# Minibinder interface with an XdhC family protein

## Sequences and site

Target, an XdhC family protein from Eubacteriales (possibly a single domain): MNIYEEGLSILRDKKSFVLASIVRSNGSTPRSKGTQMIIREDGSIFSTVGGGKMEASCIEKGVRSIKNKKTFIYEFNLDNKDANKSEMVCGGSGEILINYMDCNDDNNLLIMEK

Starting binder, 71 residues: GLEEVKFFLSLVEELMEENPGDEEAQEDLDLIYRIFSFVREALEEGEETEAVELIGQIGIRQLAEFLRRRQ

Folding the sequences together gives this model.
Amino acid sequence: MNIYEEGLSILRDKKSFVLASIVRSNGSTPRSKGTQMIIREDGSIFSTVGGGKMEASCIEKGVRSIKNKKTFIYEFNLDNKDANKSEMVCGGSGEILINYMDCNDDNNLLIMEK
Amino acid sequence: GLEEVKFFLSLVEELMEENPGDEEAQEDLDLIYRIFSFVREALEEGEETEAVELIGQIGIRQLAEFLRRRQ
């Protein structure tokens, strides 16, 4: 099962979701540009954008996006817990498109159809 | 394709110039610009994945919604 099949299943169940996509990646990140994850209204997910605190923050913002019905870009920076002496961020940085997929918008069905 | 994405980027730039001082418009257009920038960069690198295509469709929808709200 892929991201399109999962998204279609959610929309056909009359539920909204967030499609999170990495759209910019700098330095060392656990996943690269184009990586996608679904965030459901209840905070459960399909796939991953790399795990850890960044993914936890992404999920929180996704659930909030569904409540507020807003699409935006989440900018993240991967910190080493004790690497604050270095300007170089251990693990890199990037941007995740938090795209709200409204179940009442027929265009979202068209977008998710393979 | 790449030609269409470049057209959309040019259109977004024009819209930003036509709405100086409109902070809401600038925020909406910046989002759309960054979406299409990702698509253009991916296509220039030869990456025509399903993810790139889907994100391109999202960009088109966001742009269409922007234009609809402002008429």

Binder helices 2 and 3 lie across a surface made largely of target strands. Helix 2 meets target V23, I73 and L97, along with the charged K33, E75 and E95. Helix 3 runs from target Y4 toward I111 and D105 near the target's C-terminus.

All structures and effects here come from a structure prediction model, and real binding may differ. Each step edits the best design so far and is compared with it.

## The Y4 contact and the strand surface

With E50D, the binder is predicted to hold the target more firmly. Early in helix 3, aspartate rests against target Y4 and keeps the backbone hydrogen bond to it, just as glutamate does. The shorter side chain retains the charge, and the contacts do not explain the gain. E50D is carried forward.

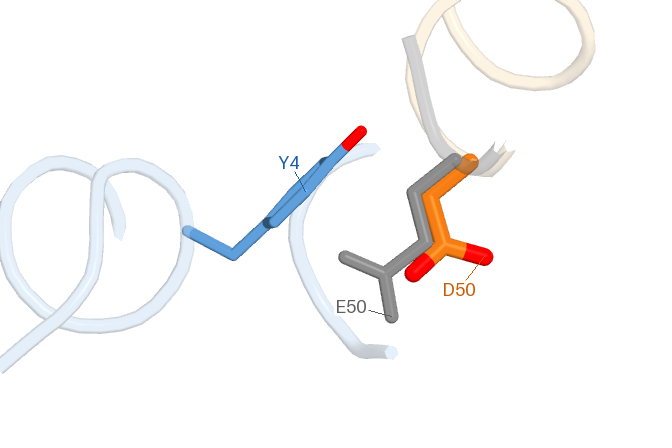
E50D beside target Y4, with the old side chain gray, the new one orange and target residues blue. Dashes in these pictures mark polar contacts in a single prediction; the discussion ignores those that don't recur across predictions.

The I35L/Q57I variant should bind less tightly than the best design so far. Binder residue 35, in helix 2, still meets target L97, and residue 57, in helix 3, still meets target I111. However, binder I55 and Q62 lose target S21 and T71, so the new hydrophobic shapes may seat the helices less well. The pair is dropped.

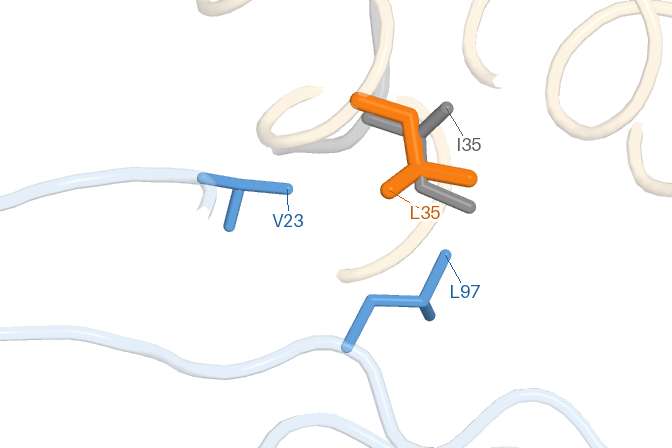
I35L with target V23 and L97.

If F38Y/D50V/A51V is made, binding is likely to be poorer. In helix 2, tyrosine keeps the phenylalanine's contacts with target V23 and K33 but loses G34. In helix 3, the valines reach target K114, G34 and Q36, while both positions give up their backbone hydrogen bonds to target Y4. Those bonds may be worth more than the added packing, and none of the edits is kept.

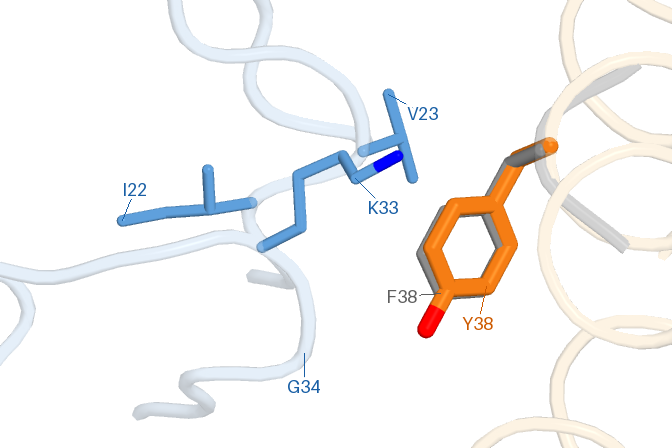
F38Y with target I22, V23, K33 and G34.

## Helix 3 and the loop before it

Probably, E48H leaves the binder binding just as tightly. Neither side chain at this loop position makes lasting contact with the target, which fits the indifference to charge. E48 stays.

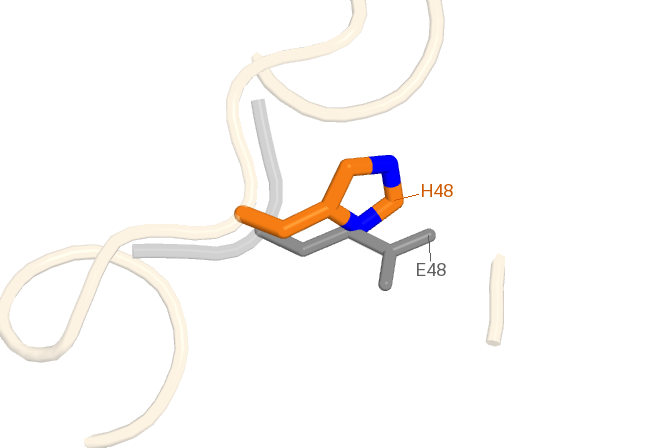
E48H, with no target residue near enough to draw.

Following E53R, predicted binding is essentially unaltered. The glutamate in helix 3 forms a salt bridge with target K114, whereas arginine only lies against it. Reversing the charge has no clear cost, suggesting that this bridge contributes little. The edit is not adopted here.

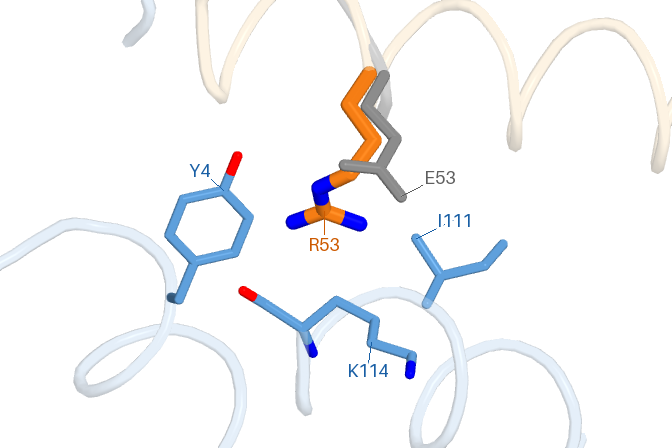
E53R with target Y4, I111 and K114.

For D50E/R61N, expected binding is about steady. The restored glutamate keeps the contacts with target Y4. Further along helix 3, asparagine loses the arginine's salt bridge to target D105 and only grazes N107 and I111. The contacts do not explain why losing this bridge and undoing E50D costs so little. D50 and R61 stay.

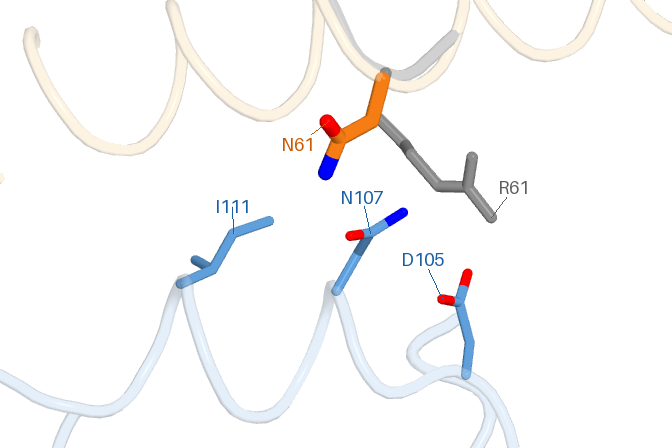
R61N with target D105, N107 and I111.

With I58F, the binder is predicted to hold the target less firmly. The ring keeps the isoleucine's contacts with target L97 and N99 and extends to T71, which binder Q62 no longer touches. An aromatic group may be too bulky for this spot in the middle of helix 3. I58 is retained.

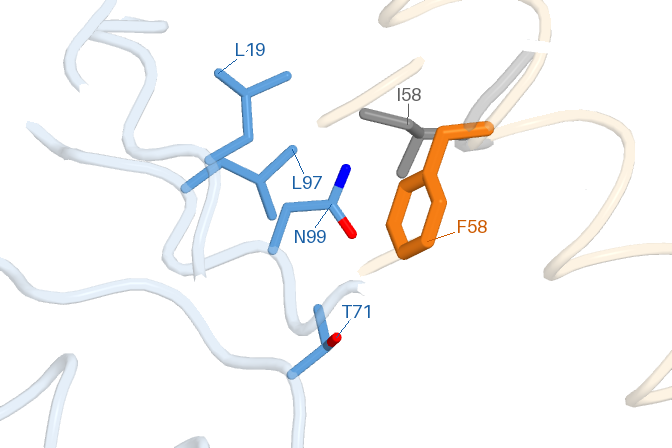
I58F with target L19, T71, L97 and N99.

## Helix 2 and its neighbours

The F38V/E53Q variant should bind far less tightly than the best design so far. Valine touches target V23 but no longer K33 or G34, and binder E41 trades its salt bridge with target K33 for one with R24. Glutamine 53 loses target K114. Since E53R gives up the K114 bridge harmlessly, the missing ring is the likelier cause. Both edits are discarded.

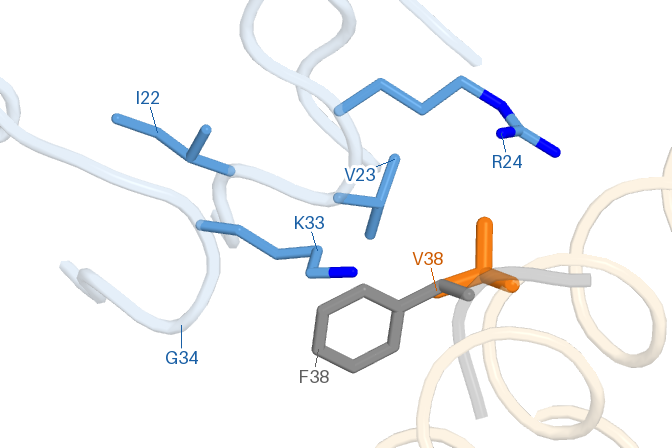
F38V with target I22, V23, R24, K33 and G34.

If E41H/E45Q/D50N is made, binding is likely to be poorer. Histidine 41 reduces the salt bridge with target K33 to a hydrogen bond, glutamine 45 loses a faint contact with that lysine, and asparagine 50 keeps the Y4 contacts. Removing negative charge near target K33 is a plausible cause, though no edit is isolated. The acidic residues stay.

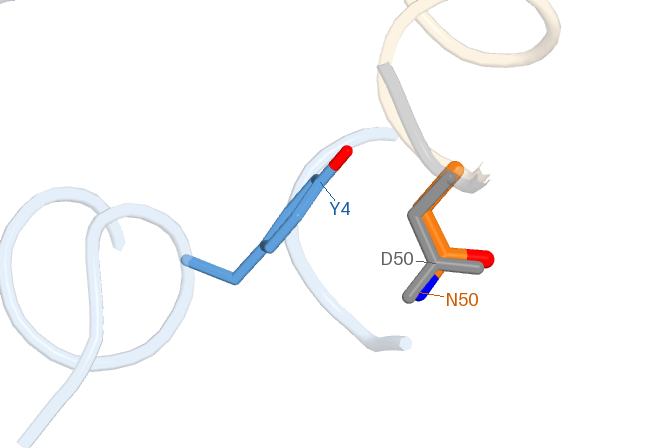
D50N beside target Y4.

Probably, F38I leaves the binder binding far less tightly. Like valine, isoleucine reaches only target V23, and binder E41 again switches from target K33 to R24. As a single edit, this shows that hydrophobicity alone is not enough in the model. The flat ring seems to cover target G34 and the stem of K33 in a way that a branched side chain cannot. F38 is retained.

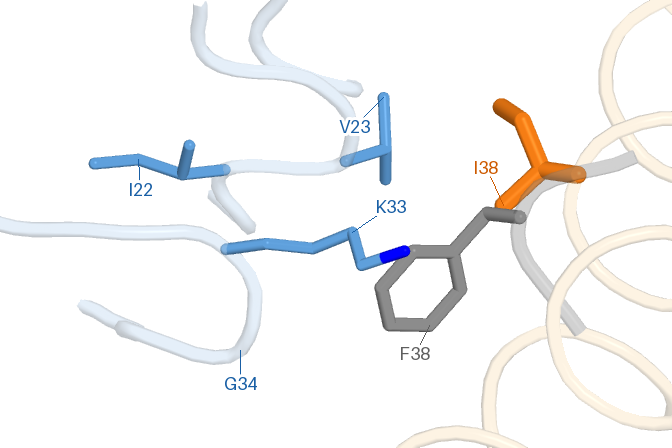
F38I with target I22, V23, K33 and G34.

Following L31E/Q62V, predicted binding is greatly reduced. Leucine 31 in helix 2 spans target T71, F72 and I73, but glutamate keeps only F72. Valine 62 in helix 3 loses target T71, a contact that also disappears harmlessly with E53R. Placing a charge on this largely hydrophobic patch is therefore the likelier problem. The pair is dropped.

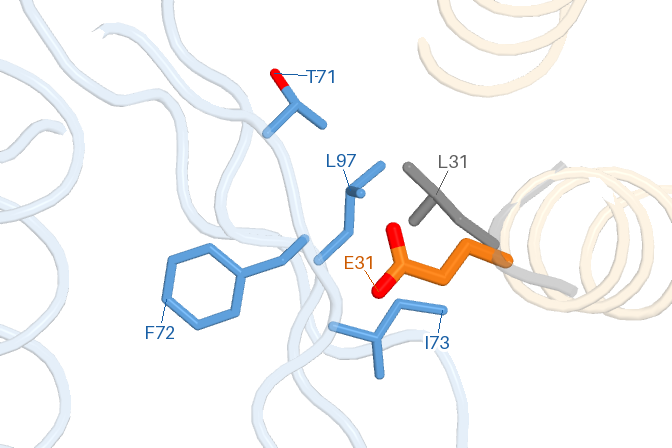
L31E with target T71, F72, I73 and L97.

For L31T/E41D/L54Y, expected binding is lower. Threonine 31 loses target T71, and the shorter aspartate 41 falls short of a salt bridge with target K33. In helix 3, tyrosine 54 keeps the leucine's contacts with target Y4, L19 and I111, reaches M101 and M112, and hydrogen-bonds to N99. Binder D50 meanwhile loses its backbone bond to target Y4. The added contacts apparently fail to offset the losses, and nothing is carried forward.

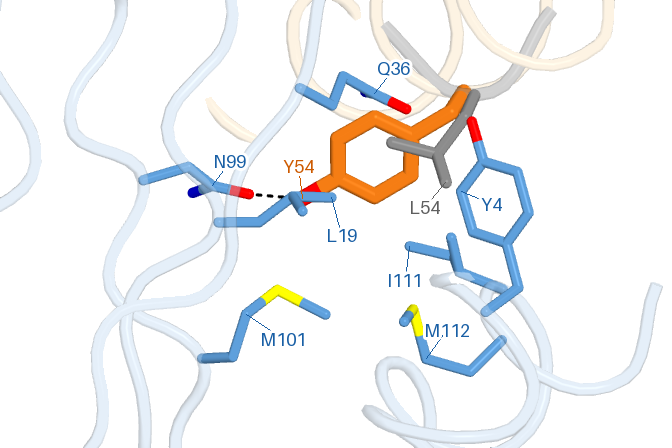
L54Y with target Y4, L19, Q36, N99, M101, I111 and M112.

With R34P/D50E, the binder is predicted to hold the target far less firmly. Proline still touches target I73 but forfeits the arginine's salt bridges with E75 and E95, and it may also distort helix 2. Glutamate 50 keeps the Y4 contacts and is present in the starting design, so proline is the main suspect. Neither edit is kept.

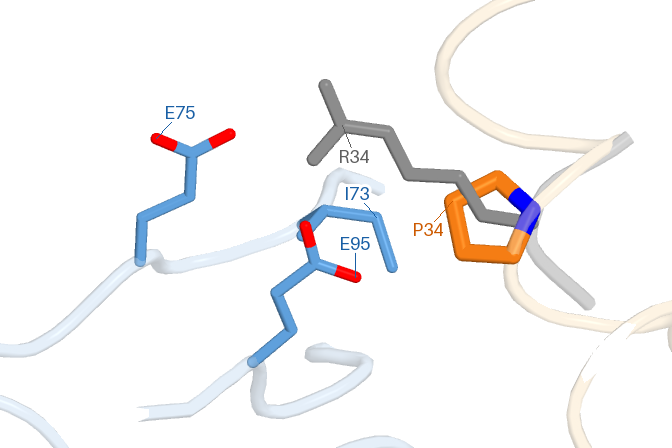
R34P with target I73, E75 and E95.

The E47M variant should bind about as well as the best design so far. The loop glutamate has no lasting target contact, and methionine only brushes target K33. Binder E41 and E45 gain salt bridges to target R24 and K33 respectively, with no clear benefit. The edit is not adopted here.

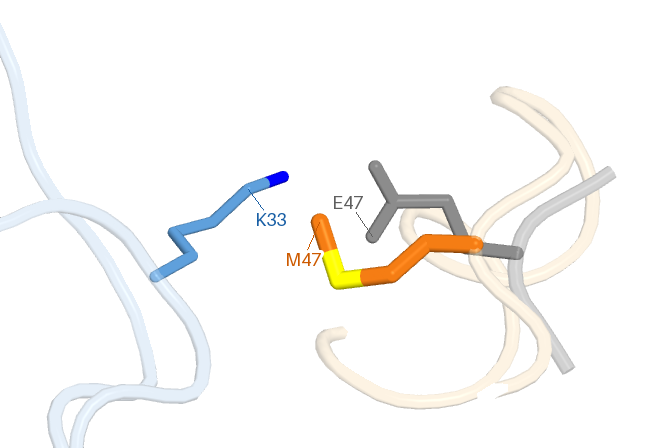
E47M beside target K33.

If F38N is made, binding is likely to be poorer. Asparagine keeps target V23 and hydrogen-bonds to E95, but loses the ring's contacts with K33 and G34. Binder E41 shifts to target R24, and E45 takes over the bridge to K33. These polar contacts may be why the drop is smaller than with isoleucine. F38 stays.

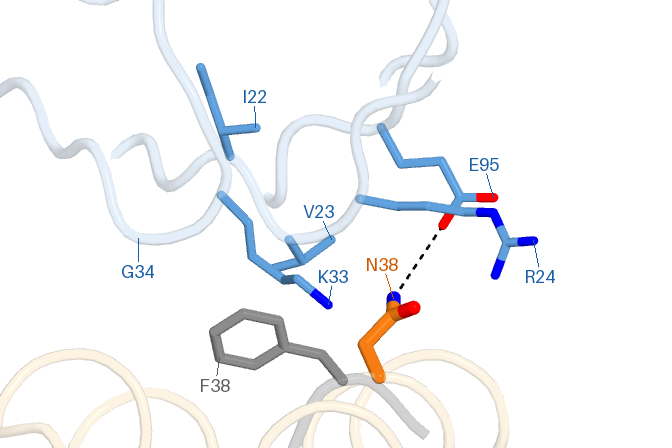
F38N with target I22, V23, R24, K33, G34 and E95.

## Helix 3 and the target's C-terminal region

Probably, Q57K/R61H leaves the binder binding more tightly. Lysine 57 keeps the glutamine's contact with target I111 and adds a hydrogen bond to the backbone of E113. Histidine 61 replaces the salt bridge to target D105 with a hydrogen bond and lies against I111 as well as N107. A closer fit around target I111 may account for the gain, though neither edit is tested alone. Both are carried forward.

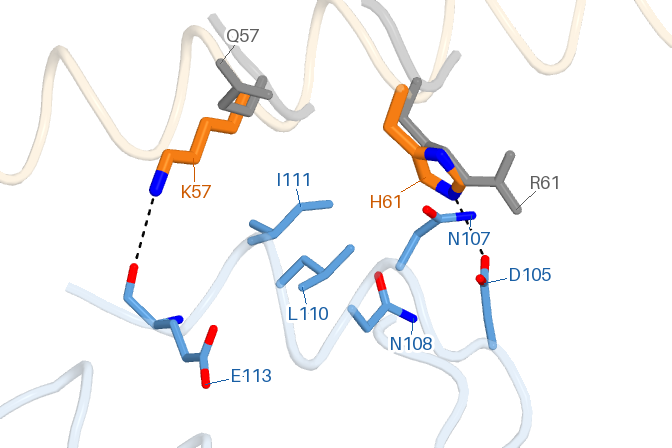
Q57K/R61H with target D105, N107, N108, L110, I111 and E113.

Following S37K/F38A/L54F, predicted binding is reduced. Residue 37 in helix 2 stays clear of the target, and phenylalanine 54 meets the same target residues as leucine. Alanine 38 keeps only target V23, while binder E41 loses its bridge to target K33 and binder K57 its bond to target E113. The result fits the other losses of the F38 ring, although the larger residue 54 could contribute. The set is discarded.

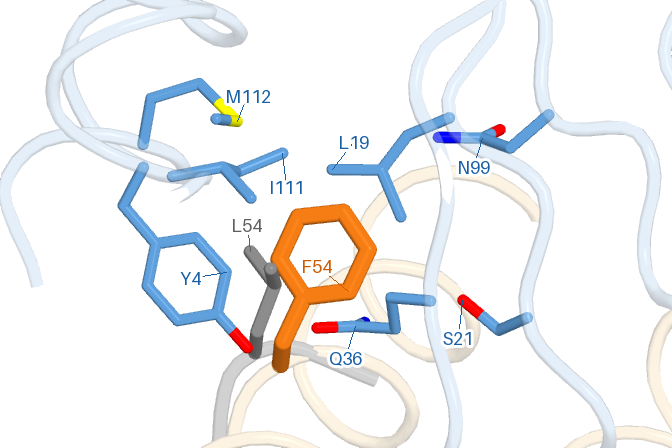
L54F with target Y4, L19, S21, Q36, N99, I111 and M112.

For I58D/H61K, expected binding is lower. Aspartate 58 swaps nonpolar contact with target N99 for a hydrogen bond. Lysine 61 forms a salt bridge with target D105, hydrogen-bonds to N108, and keeps N107 and I111. The cost of placing a charge near hydrophobic target L19 and L97 may outweigh these new polar contacts. I58 and H61 stay.

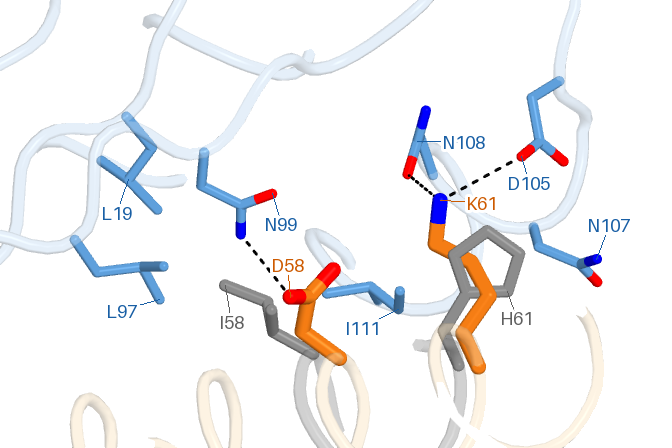
I58D/H61K with target L19, L97, N99, D105, N107, N108 and I111.

With E47M/E53R/L54V, the binder is predicted to hold the target more firmly. Methionine 47 and arginine 53 lightly touch target K33 and K114, replacing glutamates that by now have no lasting contact. Valine 54 keeps target Y4 but gives up L19, I111 and M112. Binder A51 takes over the backbone bond to target Y4 from D50 and meets Q36, while binder E45 bridges to target K33.

The smaller valine may let helix 3 settle differently. E47M and E53R each look neutral alone, but on an earlier design, so the gain cannot be assigned to L54V with certainty. All three edits are kept.

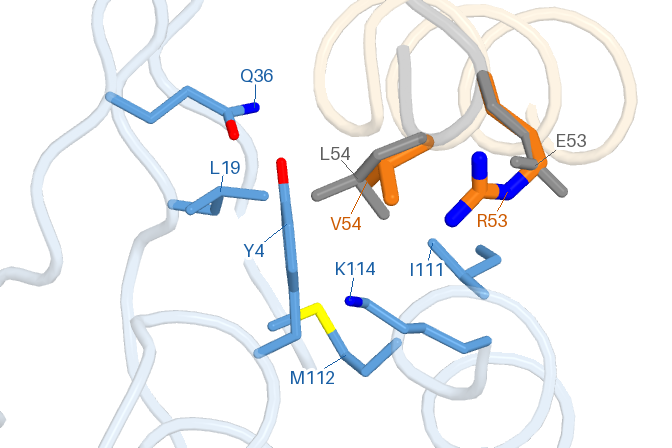
E53R/L54V with target Y4, L19, Q36, I111, M112 and K114.

## The resulting design

The best design overall carries E47M/E50D/E53R/L54V/Q57K/R61H. It is predicted to bind far better than the starting binder, and its interface is modelled with confidence. In this model, binder K57 hydrogen-bonds to the backbone of target L110 instead of E113.

Final binder: GLEEVKFFLSLVEELMEENPGDEEAQEDLDLIYRIFSFVREALEEGMETDAVRVIGKIGIHQLAEFLRRRQ

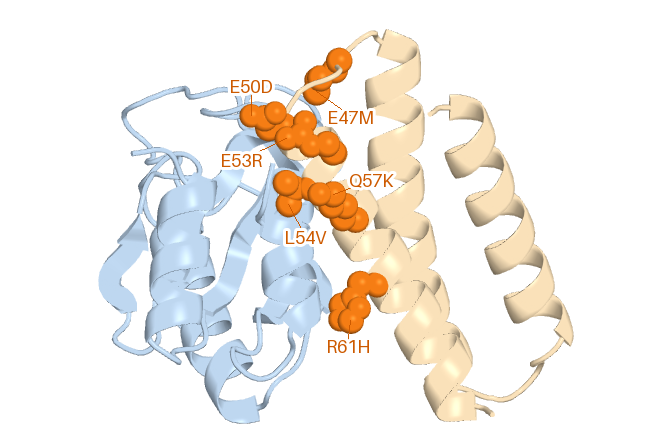
The final complex, with the target pale blue, the binder pale orange and side chains that differ from the start as orange spheres.

## What the target wants from a binder

On binder helix 2, the predictions favor phenylalanine at 38, covering target V23, K33 and G34. Every variant that replaces it fares worse, especially those with valine or isoleucine. They also favor leucine at 31 against target T71, F72 and I73, arginine at 34 for target E75 and E95, and glutamates at 41 and 45 near target K33. Those preferences rest on combined edits and are less certain.

On helix 3, the predictions favor aspartate at 50 and a backbone hydrogen bond from 50 or 51 to target Y4. Modest hydrophobic side chains suit the middle, with valine at 54 and isoleucine at 58. Lysine at 57 and histidine at 61 work as a pair around target I111, bonding to the nearby backbone and to D105. Binder positions 47, 48 and 53 tolerate the changes tried.

The modelled results argue against charges at 31 or 58, proline at 34, and aromatic bulk at 58 and possibly 54. Extra contacts alone are a poor guide on this surface, where side chain shape appears to matter more.